Substitutions in a minibinder against a core-binding domain protein

The target is a core-binding (CB) domain-containing protein from Alphaproteobacteria.

Target sequence: MTHEKFSPLRERMIEDLRIHGMGDKAQKAHIRAIKHFAGFLKRSPDTATPDDLRAYRLHMTDREVTPPTYNARIMALWFLFGKICGREDL

Starting minibinder sequence: MSERRRRLERKLRNLEADLPVIEAYRALYAELKREAEGAGDADEAEKDQRYIRFAASAIREAERRIREVEEELRAL

Modelled complex:
């Protein structure tokens, strides 16, 4: 699972964020959040399961991630999975 | 400067960097909700409204924590 397999999804995310007027700083934060999740998962984010997201939430809690950072990361994943990938199970 | 002051200043910078990102998501989901309403997709609009409410709560929490850190810094 390399960053090359992440690139097409990244391009879709950027396009959709731009279409909806998200500023450059927020786009970069979105990409960083997805990269953090991908680093945890060790697989392409599009392969994630509900158990993977539960484990990720626990991981962030165990690392004492601050609530604002935790929430920003979760919202990035909601956009990715719910709006881009159509994964309503996540 | 003390180690405690340095930790608090770093925490404040991180909070201040995160708040605008959460605000951007609130604005994003508000736009998506309007699109869903325009398309007549009530289920999608309600999902977006739930995300808007979550973002609003997250914004209030971040603002509260910023005030807490600022108060701690003033007490040093």
């Amino acid at each position: 699972m390399t960053h090359e397999k992440f690139s097409p999804l990244r391009e879709r995310m950027i396009e959709d964020l731009r279409i909806h007027g998200m500023g450059d700083k927020a786009q970069k934060a979105h990409i960083r959040a997805i990269k953090h999740f991908a680093g945890f998962l060790k697989r392409s984010p599009d392969t994630a399961t509900p158990d993977d997201l539960r484990a990720y939430r626990l991981h962030m809690t165990d690392r004492e991630v601050t609530p604002p950072t935790y929430n920003a990361r979760i919202m990035a994943l909601w956009f990715l999975f719910g709006k881009i990938c159509g994964r309503e199970d996540l | 400067m003390s180690e405690r002051r340095r930790r608090l200043e770093r925490k404040l910078r991180n909070l201040e960097a995160d708040l605008p990102v959460i605000e951007a998501y609130r604005a994003l989901y508000a736009e998506l909700k309007r699109e869903a309403e325009g398309a007549g997709d009530a289920d999608e609009a309600e999902k977006d409204q739930r995300y808007i409410r979550f973002a609003a709560s997250a914004i209030r929490e971040a603002e509260r924590r910023i005030r807490e850190v600022e108060e701690e810094l003033r007490a040093l």

Every structure and change in binding described here is computed, with nothing measured in the lab.

1. We begin with P20A, in the binder's first helix, and it comes out far ahead of the starting design in the prediction. With proline at this position, the binder cannot be placed on the target with any confidence. Yet the new alanine makes no consistent contact with the target, so contacts alone do not explain the gain. The likely reason lies in the backbone: proline lacks the amide hydrogen that a helix uses for hydrogen bonding and tends to kink it, whereas alanine favors a regular helix. The P20A variant becomes the working design.

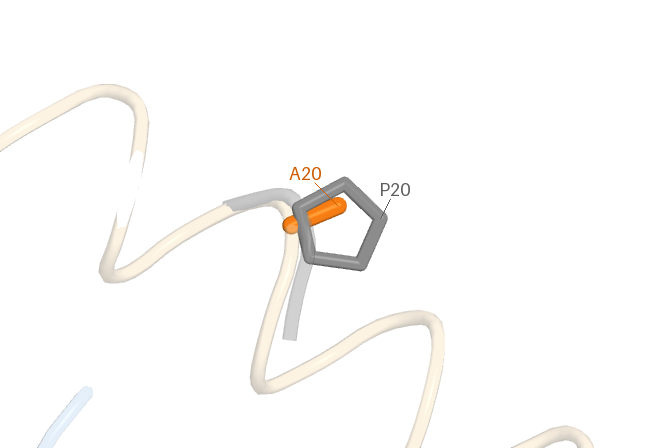
Close-up of P20A, with the old side chain in gray and the new one in orange; target residues, blue in close-ups, are too distant to be drawn here. Only one of the repeated predictions is pictured each time, with dashes for its possible hydrogen bonds; the text goes by what most predictions agree on, which may be fewer bonds.

2. F54A, in the second helix, is predicted to be strongly deleterious. In the working design, the binder's F54 rests against N71, M75 and W78 of the target, where a flexible methionine and a broad tryptophan ring make good company for a phenyl group. Alanine leaves only a methyl, and the binder no longer has a well-defined position. The ring seems to supply packing that helps hold the complex together, and we keep F54.

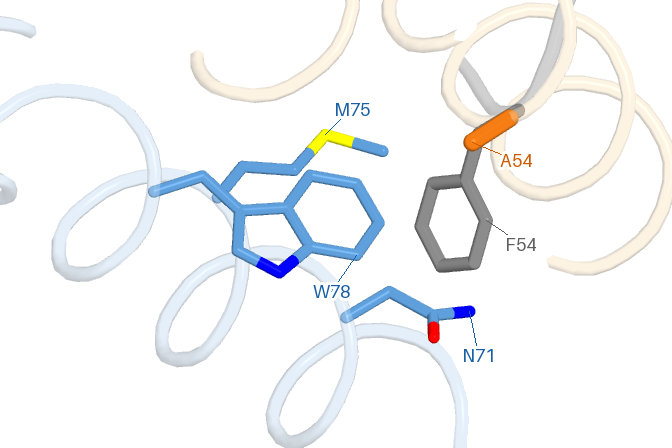
The F54A substitution beside target residues N71, M75 and W78.

3. Back on the first helix, A24V gives a design predicted to bind more tightly. The alanine only grazes the target's M22 and A26, while valine, with its branched hydrophobic side chain, settles against M22. Nearby contacts shift too: the binder's V21 gains packing against target A29, and the binder's Y25 loses its contact with target M22. A better-filled space beside the methionine plausibly accounts for the net gain. A24V joins the working design.

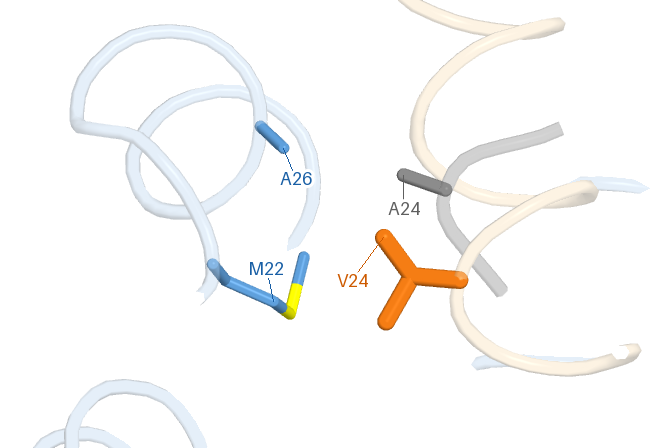
A24V with the target's M22 and A26.

4. A17E, also on the first helix, is predicted to be neutral. The original alanine lightly brushes K25 and A29 of the target. Glutamate is longer and negatively charged, and it reaches the target's R32 to form a salt bridge. Why might that bring no benefit? Charged groups give up favorable interactions with water when they pair, and a long side chain loses freedom of movement, so the costs may cancel the attraction here. The working design stays as it is.

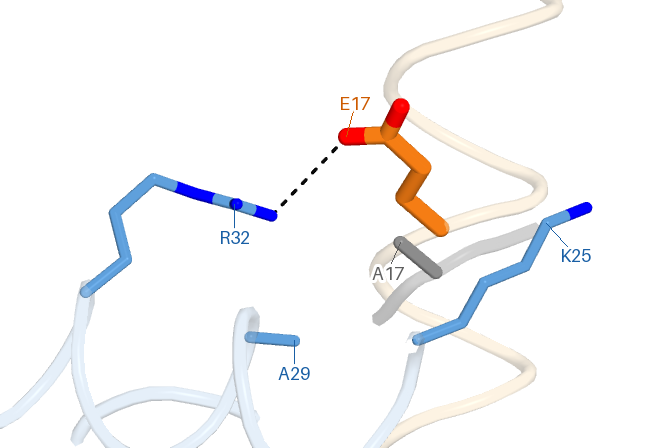
Binder substitution A17E, shown with K25, A29 and R32 of the target.

5. With E61D, in the second helix, the prediction is essentially unchanged. The binder's E61 lies against the target's P67 and P68. Aspartate keeps the negative charge but is one methylene shorter, and it only just reaches those prolines. Since loosening this contact has no clear cost, the packing probably contributes little in this design. There is no gain either, so E61 stays.

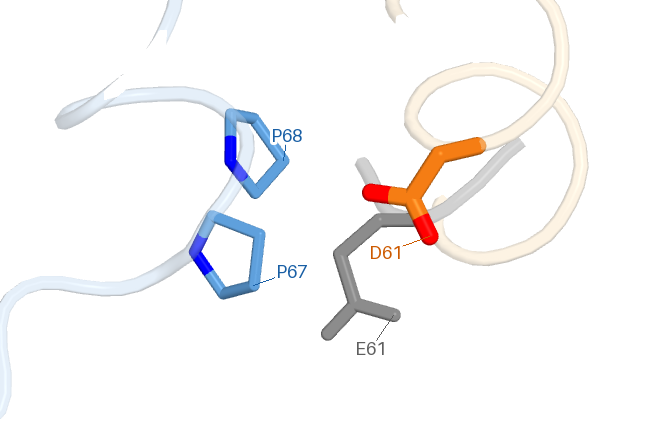
E61D next to the target prolines P67 and P68.

6. N14E + F54L changes one residue on each helix, and the pair comes out far behind in the prediction. Beforehand, the binder's N14 has no stable contact with the target, while its F54 sits against target N71, M75 and W78. Afterward, no reliable arrangement of the complex emerges. Leucine is hydrophobic but lacks the flat face of phenylalanine, which makes it a reasonable suspect, although this trial alone cannot divide the blame. Neither substitution is carried forward.

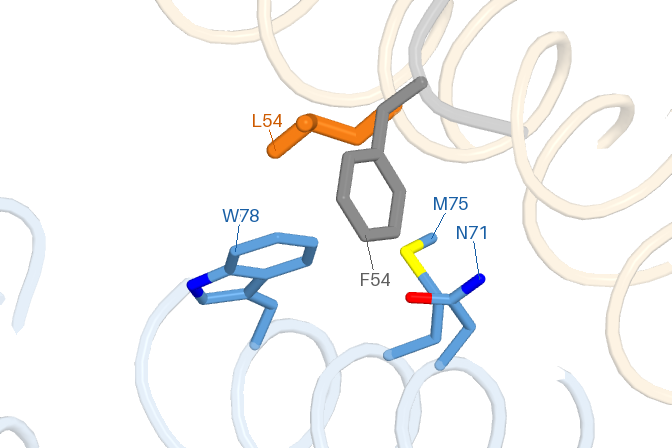
The F54L substitution from this pair, with target residues N71, M75 and W78.

7. Now N14E is made by itself, and the variant is predicted to bind more weakly. Neither asparagine nor glutamate holds a steady contact with the target from this first-helix position, so the contacts offer no explanation. The loss is smaller than that of the pair in trial 6, which suggests that F54L adds damage of its own there. The working design still carries just P20A + A24V.

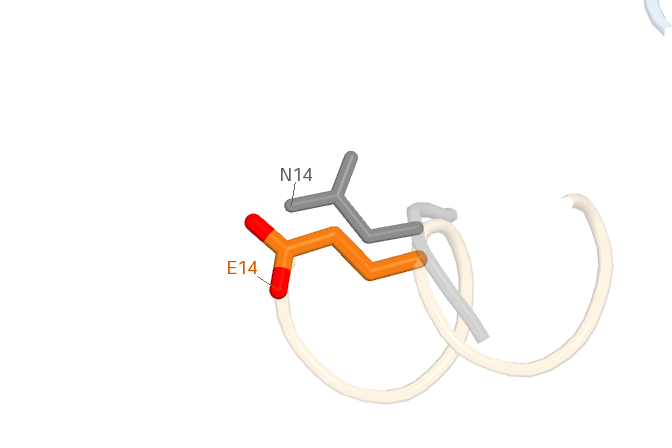
N14E on the binder, with no target residue near enough to be drawn.

8. Y29V, farther along the first helix, is predicted to be highly deleterious. The binder's tyrosine packs against the target's M75 and K83, and an aromatic ring is well suited to both methionine and the hydrocarbon part of lysine. With valine, the binder's placement becomes uncertain. A short, branched side chain probably cannot cover the same surface, even though it is hydrophobic. Y29 is retained.

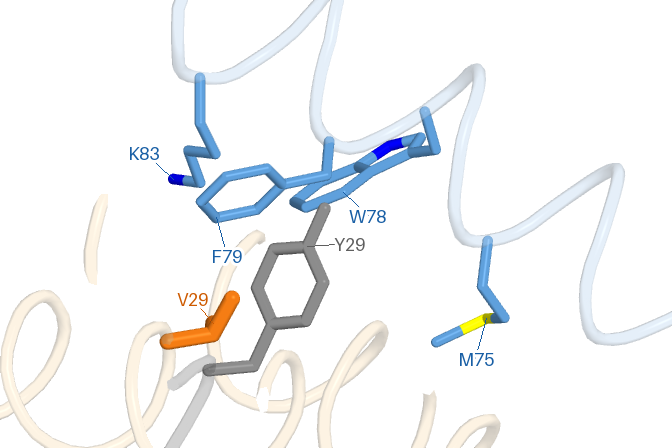
Y29V with M75, W78, F79 and K83 of the target.

9. Next is A55F, in the second helix, which falls far behind the working design in the prediction. The binder's A55 is already in contact with target M75, and with phenylalanine there the complex has no dependable predicted arrangement. An aromatic ring can pair well with methionine, but it needs space. The likely reading is that this spot has room for a methyl group and becomes crowded with a ring, so we keep the alanine.

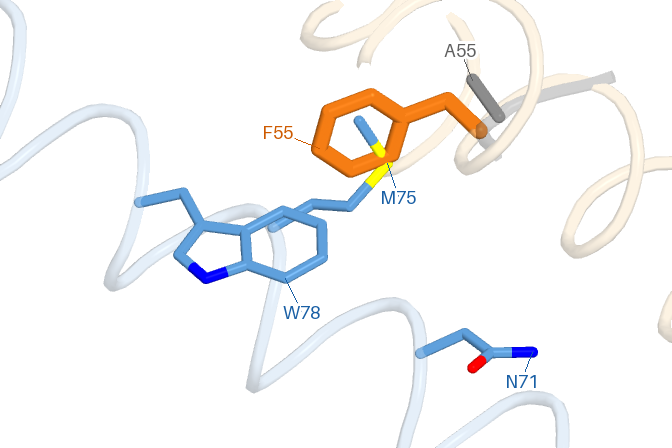
The A55F variant laid onto the earlier design's pose, with target residues N71, M75 and W78.

10. Returning to the first helix, Y29K yields a design predicted to bind much more weakly. The tyrosine's packing against target M75 and K83 gives way to a binder with no clear placement. Lysine has more reach than valine, but it is narrow and would bring a positive charge near the target's K83. Repulsion may contribute, though the simpler inference covering both valine and lysine is that the tyrosine itself is missed. Y29 again stays.

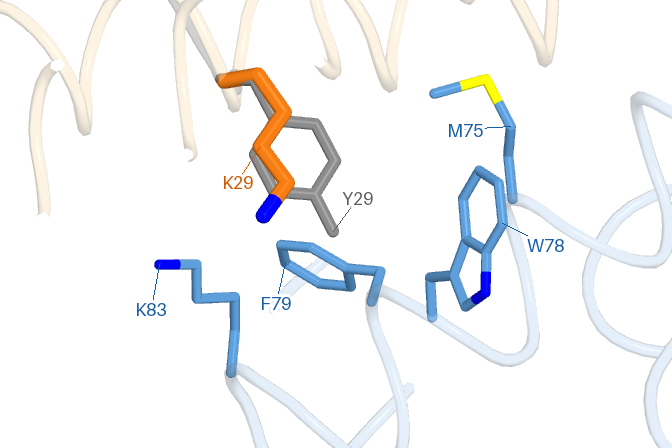
The Y29K variant overlaid on the earlier design's pose, alongside target M75, W78, F79 and K83.

11. A17E + V21A alters neighboring turns of the first helix and is predicted to be beneficial. Where the binder's A17 only skims target K25 and A29, E17 now lies along K25, K28 and A29 and forms a salt bridge with R32. At binder position 21, valine contacts target A26, A29 and A72, and alanine keeps only A26. The binder's N14 also engages target R32 through packing and hydrogen bonds, including a backbone hydrogen bond, while the binder's D18 loses its packing on target P68 and T69 and its hydrogen bond to T69. Because A17E alone is neutral in trial 4, V21A evidently matters, perhaps by letting the helix settle toward R32. We cannot tell whether it would help without E17. Both substitutions enter the working design.

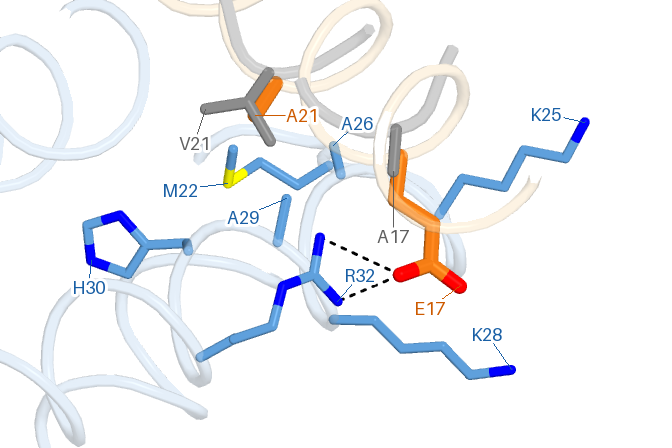
A17E + V21A among target residues M22, K25, A26, K28, A29, H30 and R32.

12. E16W, on the same helix, comes out level with the working design in the prediction. The glutamate makes only glancing contact with target K25, and tryptophan finds no lasting partner on the target. The binder's N14 also loses a hydrogen bond to target R32, at no evident cost. Position 16 appears to lie at the margin of the interface, where a large ring has little to bury. The substitution is not kept.

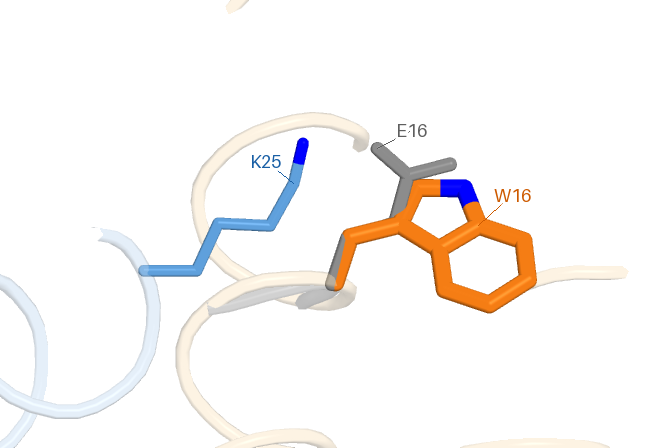
E16W and the target's K25.

13. In the second helix, Y51D is predicted to be severely deleterious. The binder's Y51 leans on target W78, one aromatic side chain against another. With aspartate, the binder adopts a different pose, in which D51 hydrogen bonds to the backbone of target G23 and touches A26. These new contacts belong to a much less favorable model, so a new hydrogen bond is not in itself a sign of progress. A small, charged residue is presumably a poor partner for the tryptophan, and we retain Y51.

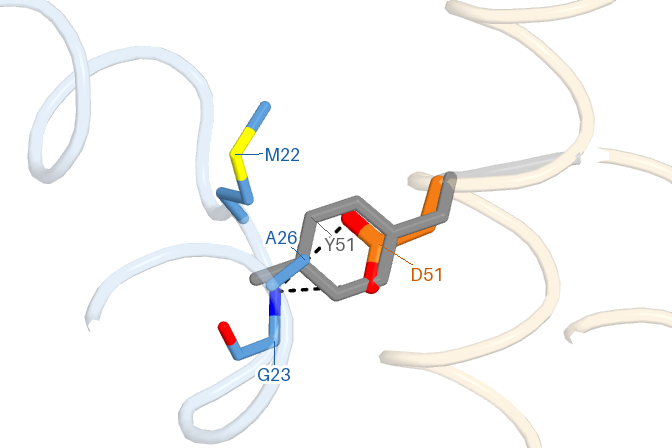
Y51D, with the old binder laid onto the new pose and target residues M22, G23 and A26 drawn.

14. The first-helix substitution E17Y puts the design far behind in the prediction. Glutamate packs along target K25, K28 and A29 and pairs with R32, whereas tyrosine keeps only the contact with K25. The binder's N14 loses its whole hold on target R32, and its D18 returns to target P68 and T69, reversing much of the rearrangement in trial 11. The lost charge, the added bulk or both may be responsible. Although glutamate brings no gain over alanine while V21 is present, it seems to suit this basic patch in the present design, and it stays.

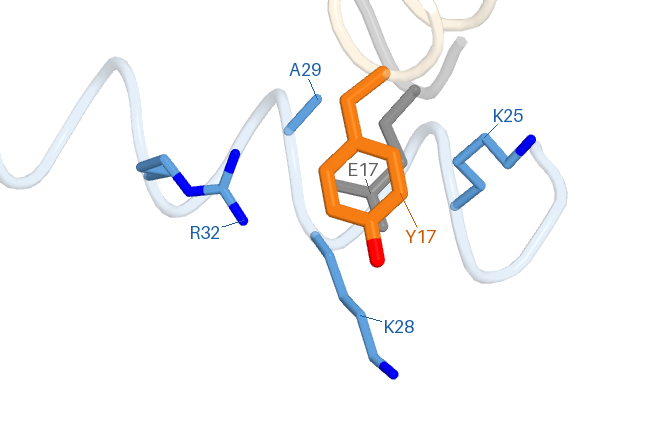
E17Y shown against K25, K28, A29 and R32 of the target.

15. Y29N + A58I, with one substitution on each helix, is predicted to bind far more weakly. In the working design, the binder's Y29 now makes only light contact with target M75, W78 and F79, and its A58 sits against target N71. The double variant cannot be positioned reliably. Asparagine removes the aromatic ring, as the other replacements of Y29 do, and isoleucine may crowd N71, but neither is tested alone. Both are set aside.

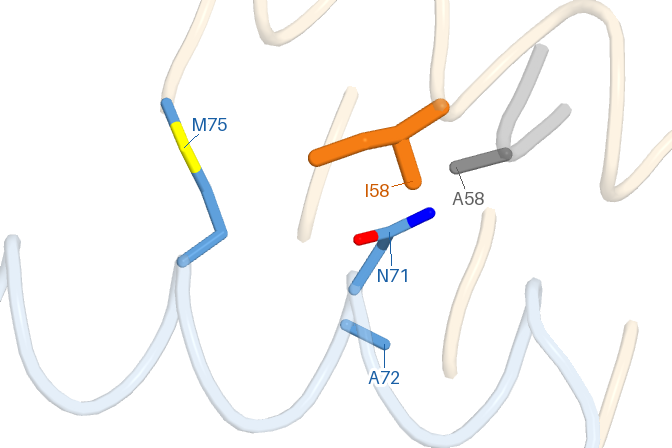
The A58I substitution from this pair, near target residues N71, A72 and M75.

16. For F54V, in the second helix, the predicted effect is strongly deleterious. Phenylalanine spans the target's N71, M75 and W78, while valine reaches only W78. On the other helix, the binder's N14 also loses a hydrogen bond to target R32. Together with F54A, this suggests that a nonpolar side chain is not enough here unless it can extend across the patch. The working design keeps F54.

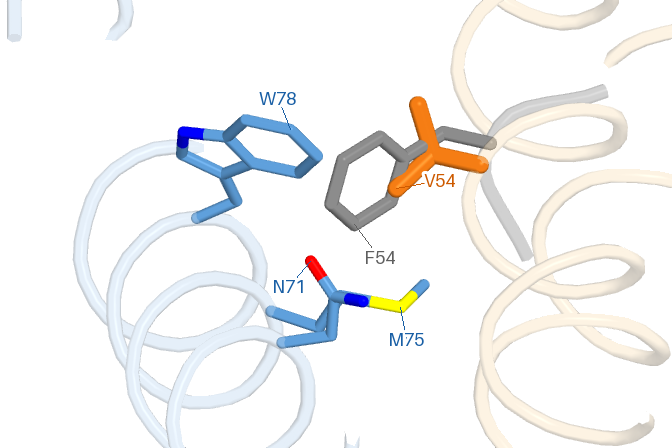
F54V with the target's N71, M75 and W78.

17. N14E + A62S, on the first and second helices respectively, comes out ahead in the prediction. The binder's E14 preserves the packing and backbone hydrogen bond that N14 makes with target R32, but not the additional hydrogen bond. Binder A62 has no regular target contact, whereas S62 just brushes target P68, and the neighboring binder residue E61 gains a hydrogen bond to target N71. Recall that N14E alone is deleterious in trial 7, before position 14 engages R32. The changed surroundings, the serine or both could explain the difference, so neither substitution gets sole credit. Both go into the working design.

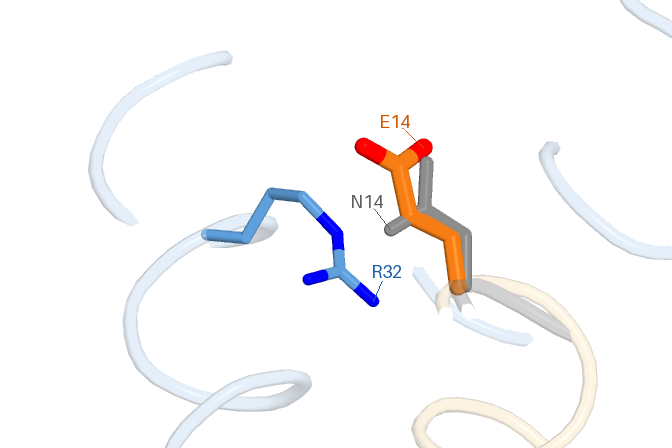
The N14E substitution from this pair, beside target R32.

18. F54L, now made alone in the second helix, is predicted to bind more weakly than the working design. Like valine, leucine holds on to target W78 and gives up the contacts that phenylalanine makes with N71 and M75. The setback is smaller than with alanine or valine, as might be expected of a larger hydrophobic side chain, though those trials start from different designs. The ring still appears to cover this surface best, and F54 remains.

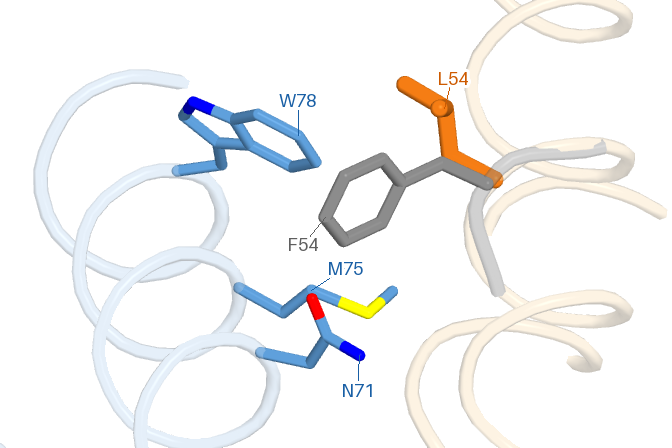
F54L alongside target residues N71, M75 and W78.

The best design overall is the one from trial 17. It carries N14E + A17E + P20A + V21A + A24V + A62S, comes out far ahead of the start in the prediction, and has a confidently modelled interface.

Final sequence: MSERRRRLERKLRELEEDLAAIEVYRALYAELKREAEGAGDADEAEKDQRYIRFAASAIRESERRIREVEEELRAL

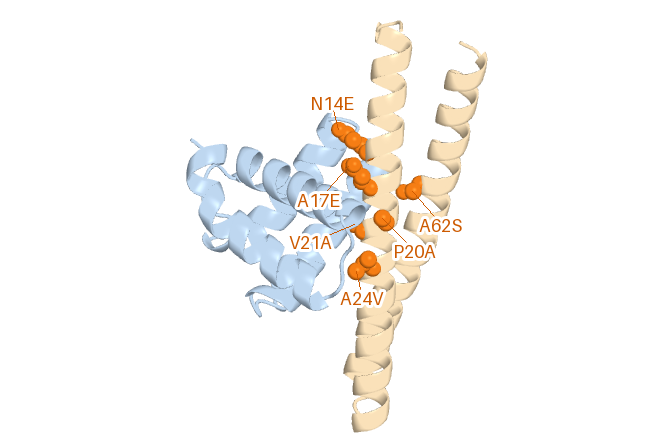
The whole final complex, with the target in pale blue, the binder in pale orange and the side chains that differ from the start as orange spheres.

So what does this target want from a binder? The predictions favor aromatic side chains against the surface around target M75 and W78. Binder F54 spans those residues and N71, and binder Y51 adds packing on W78. Tyrosine is also preferred at binder position 29, although its light contacts in later designs do not fully explain why. Beside these rings, the favored design keeps small residues, with binder A55 against target M75 and binder A58 against target N71. The binder's I22, Y25 and L28 extend the hydrophobic contact across target M75 and F79, and Y25 hydrogen bonds to target H30, but no trial varies them.

Along the first helix, the predictions favor alanine at binder positions 20 and 21, close to target A26, and valine at position 24 against target M22. They favor acidic residues facing target R32, which forms salt bridges with binder E17 and D18 in the final model. The acidic substitutions help only in combination in these trials, E17 together with A21, and E14 together with S62 once that first pair is in place.

On the binder, the predictions argue against proline at position 20, against trading the rings at 29, 51 and 54 for nonaromatic side chains, and against placing a bulky ring at 17 or 55.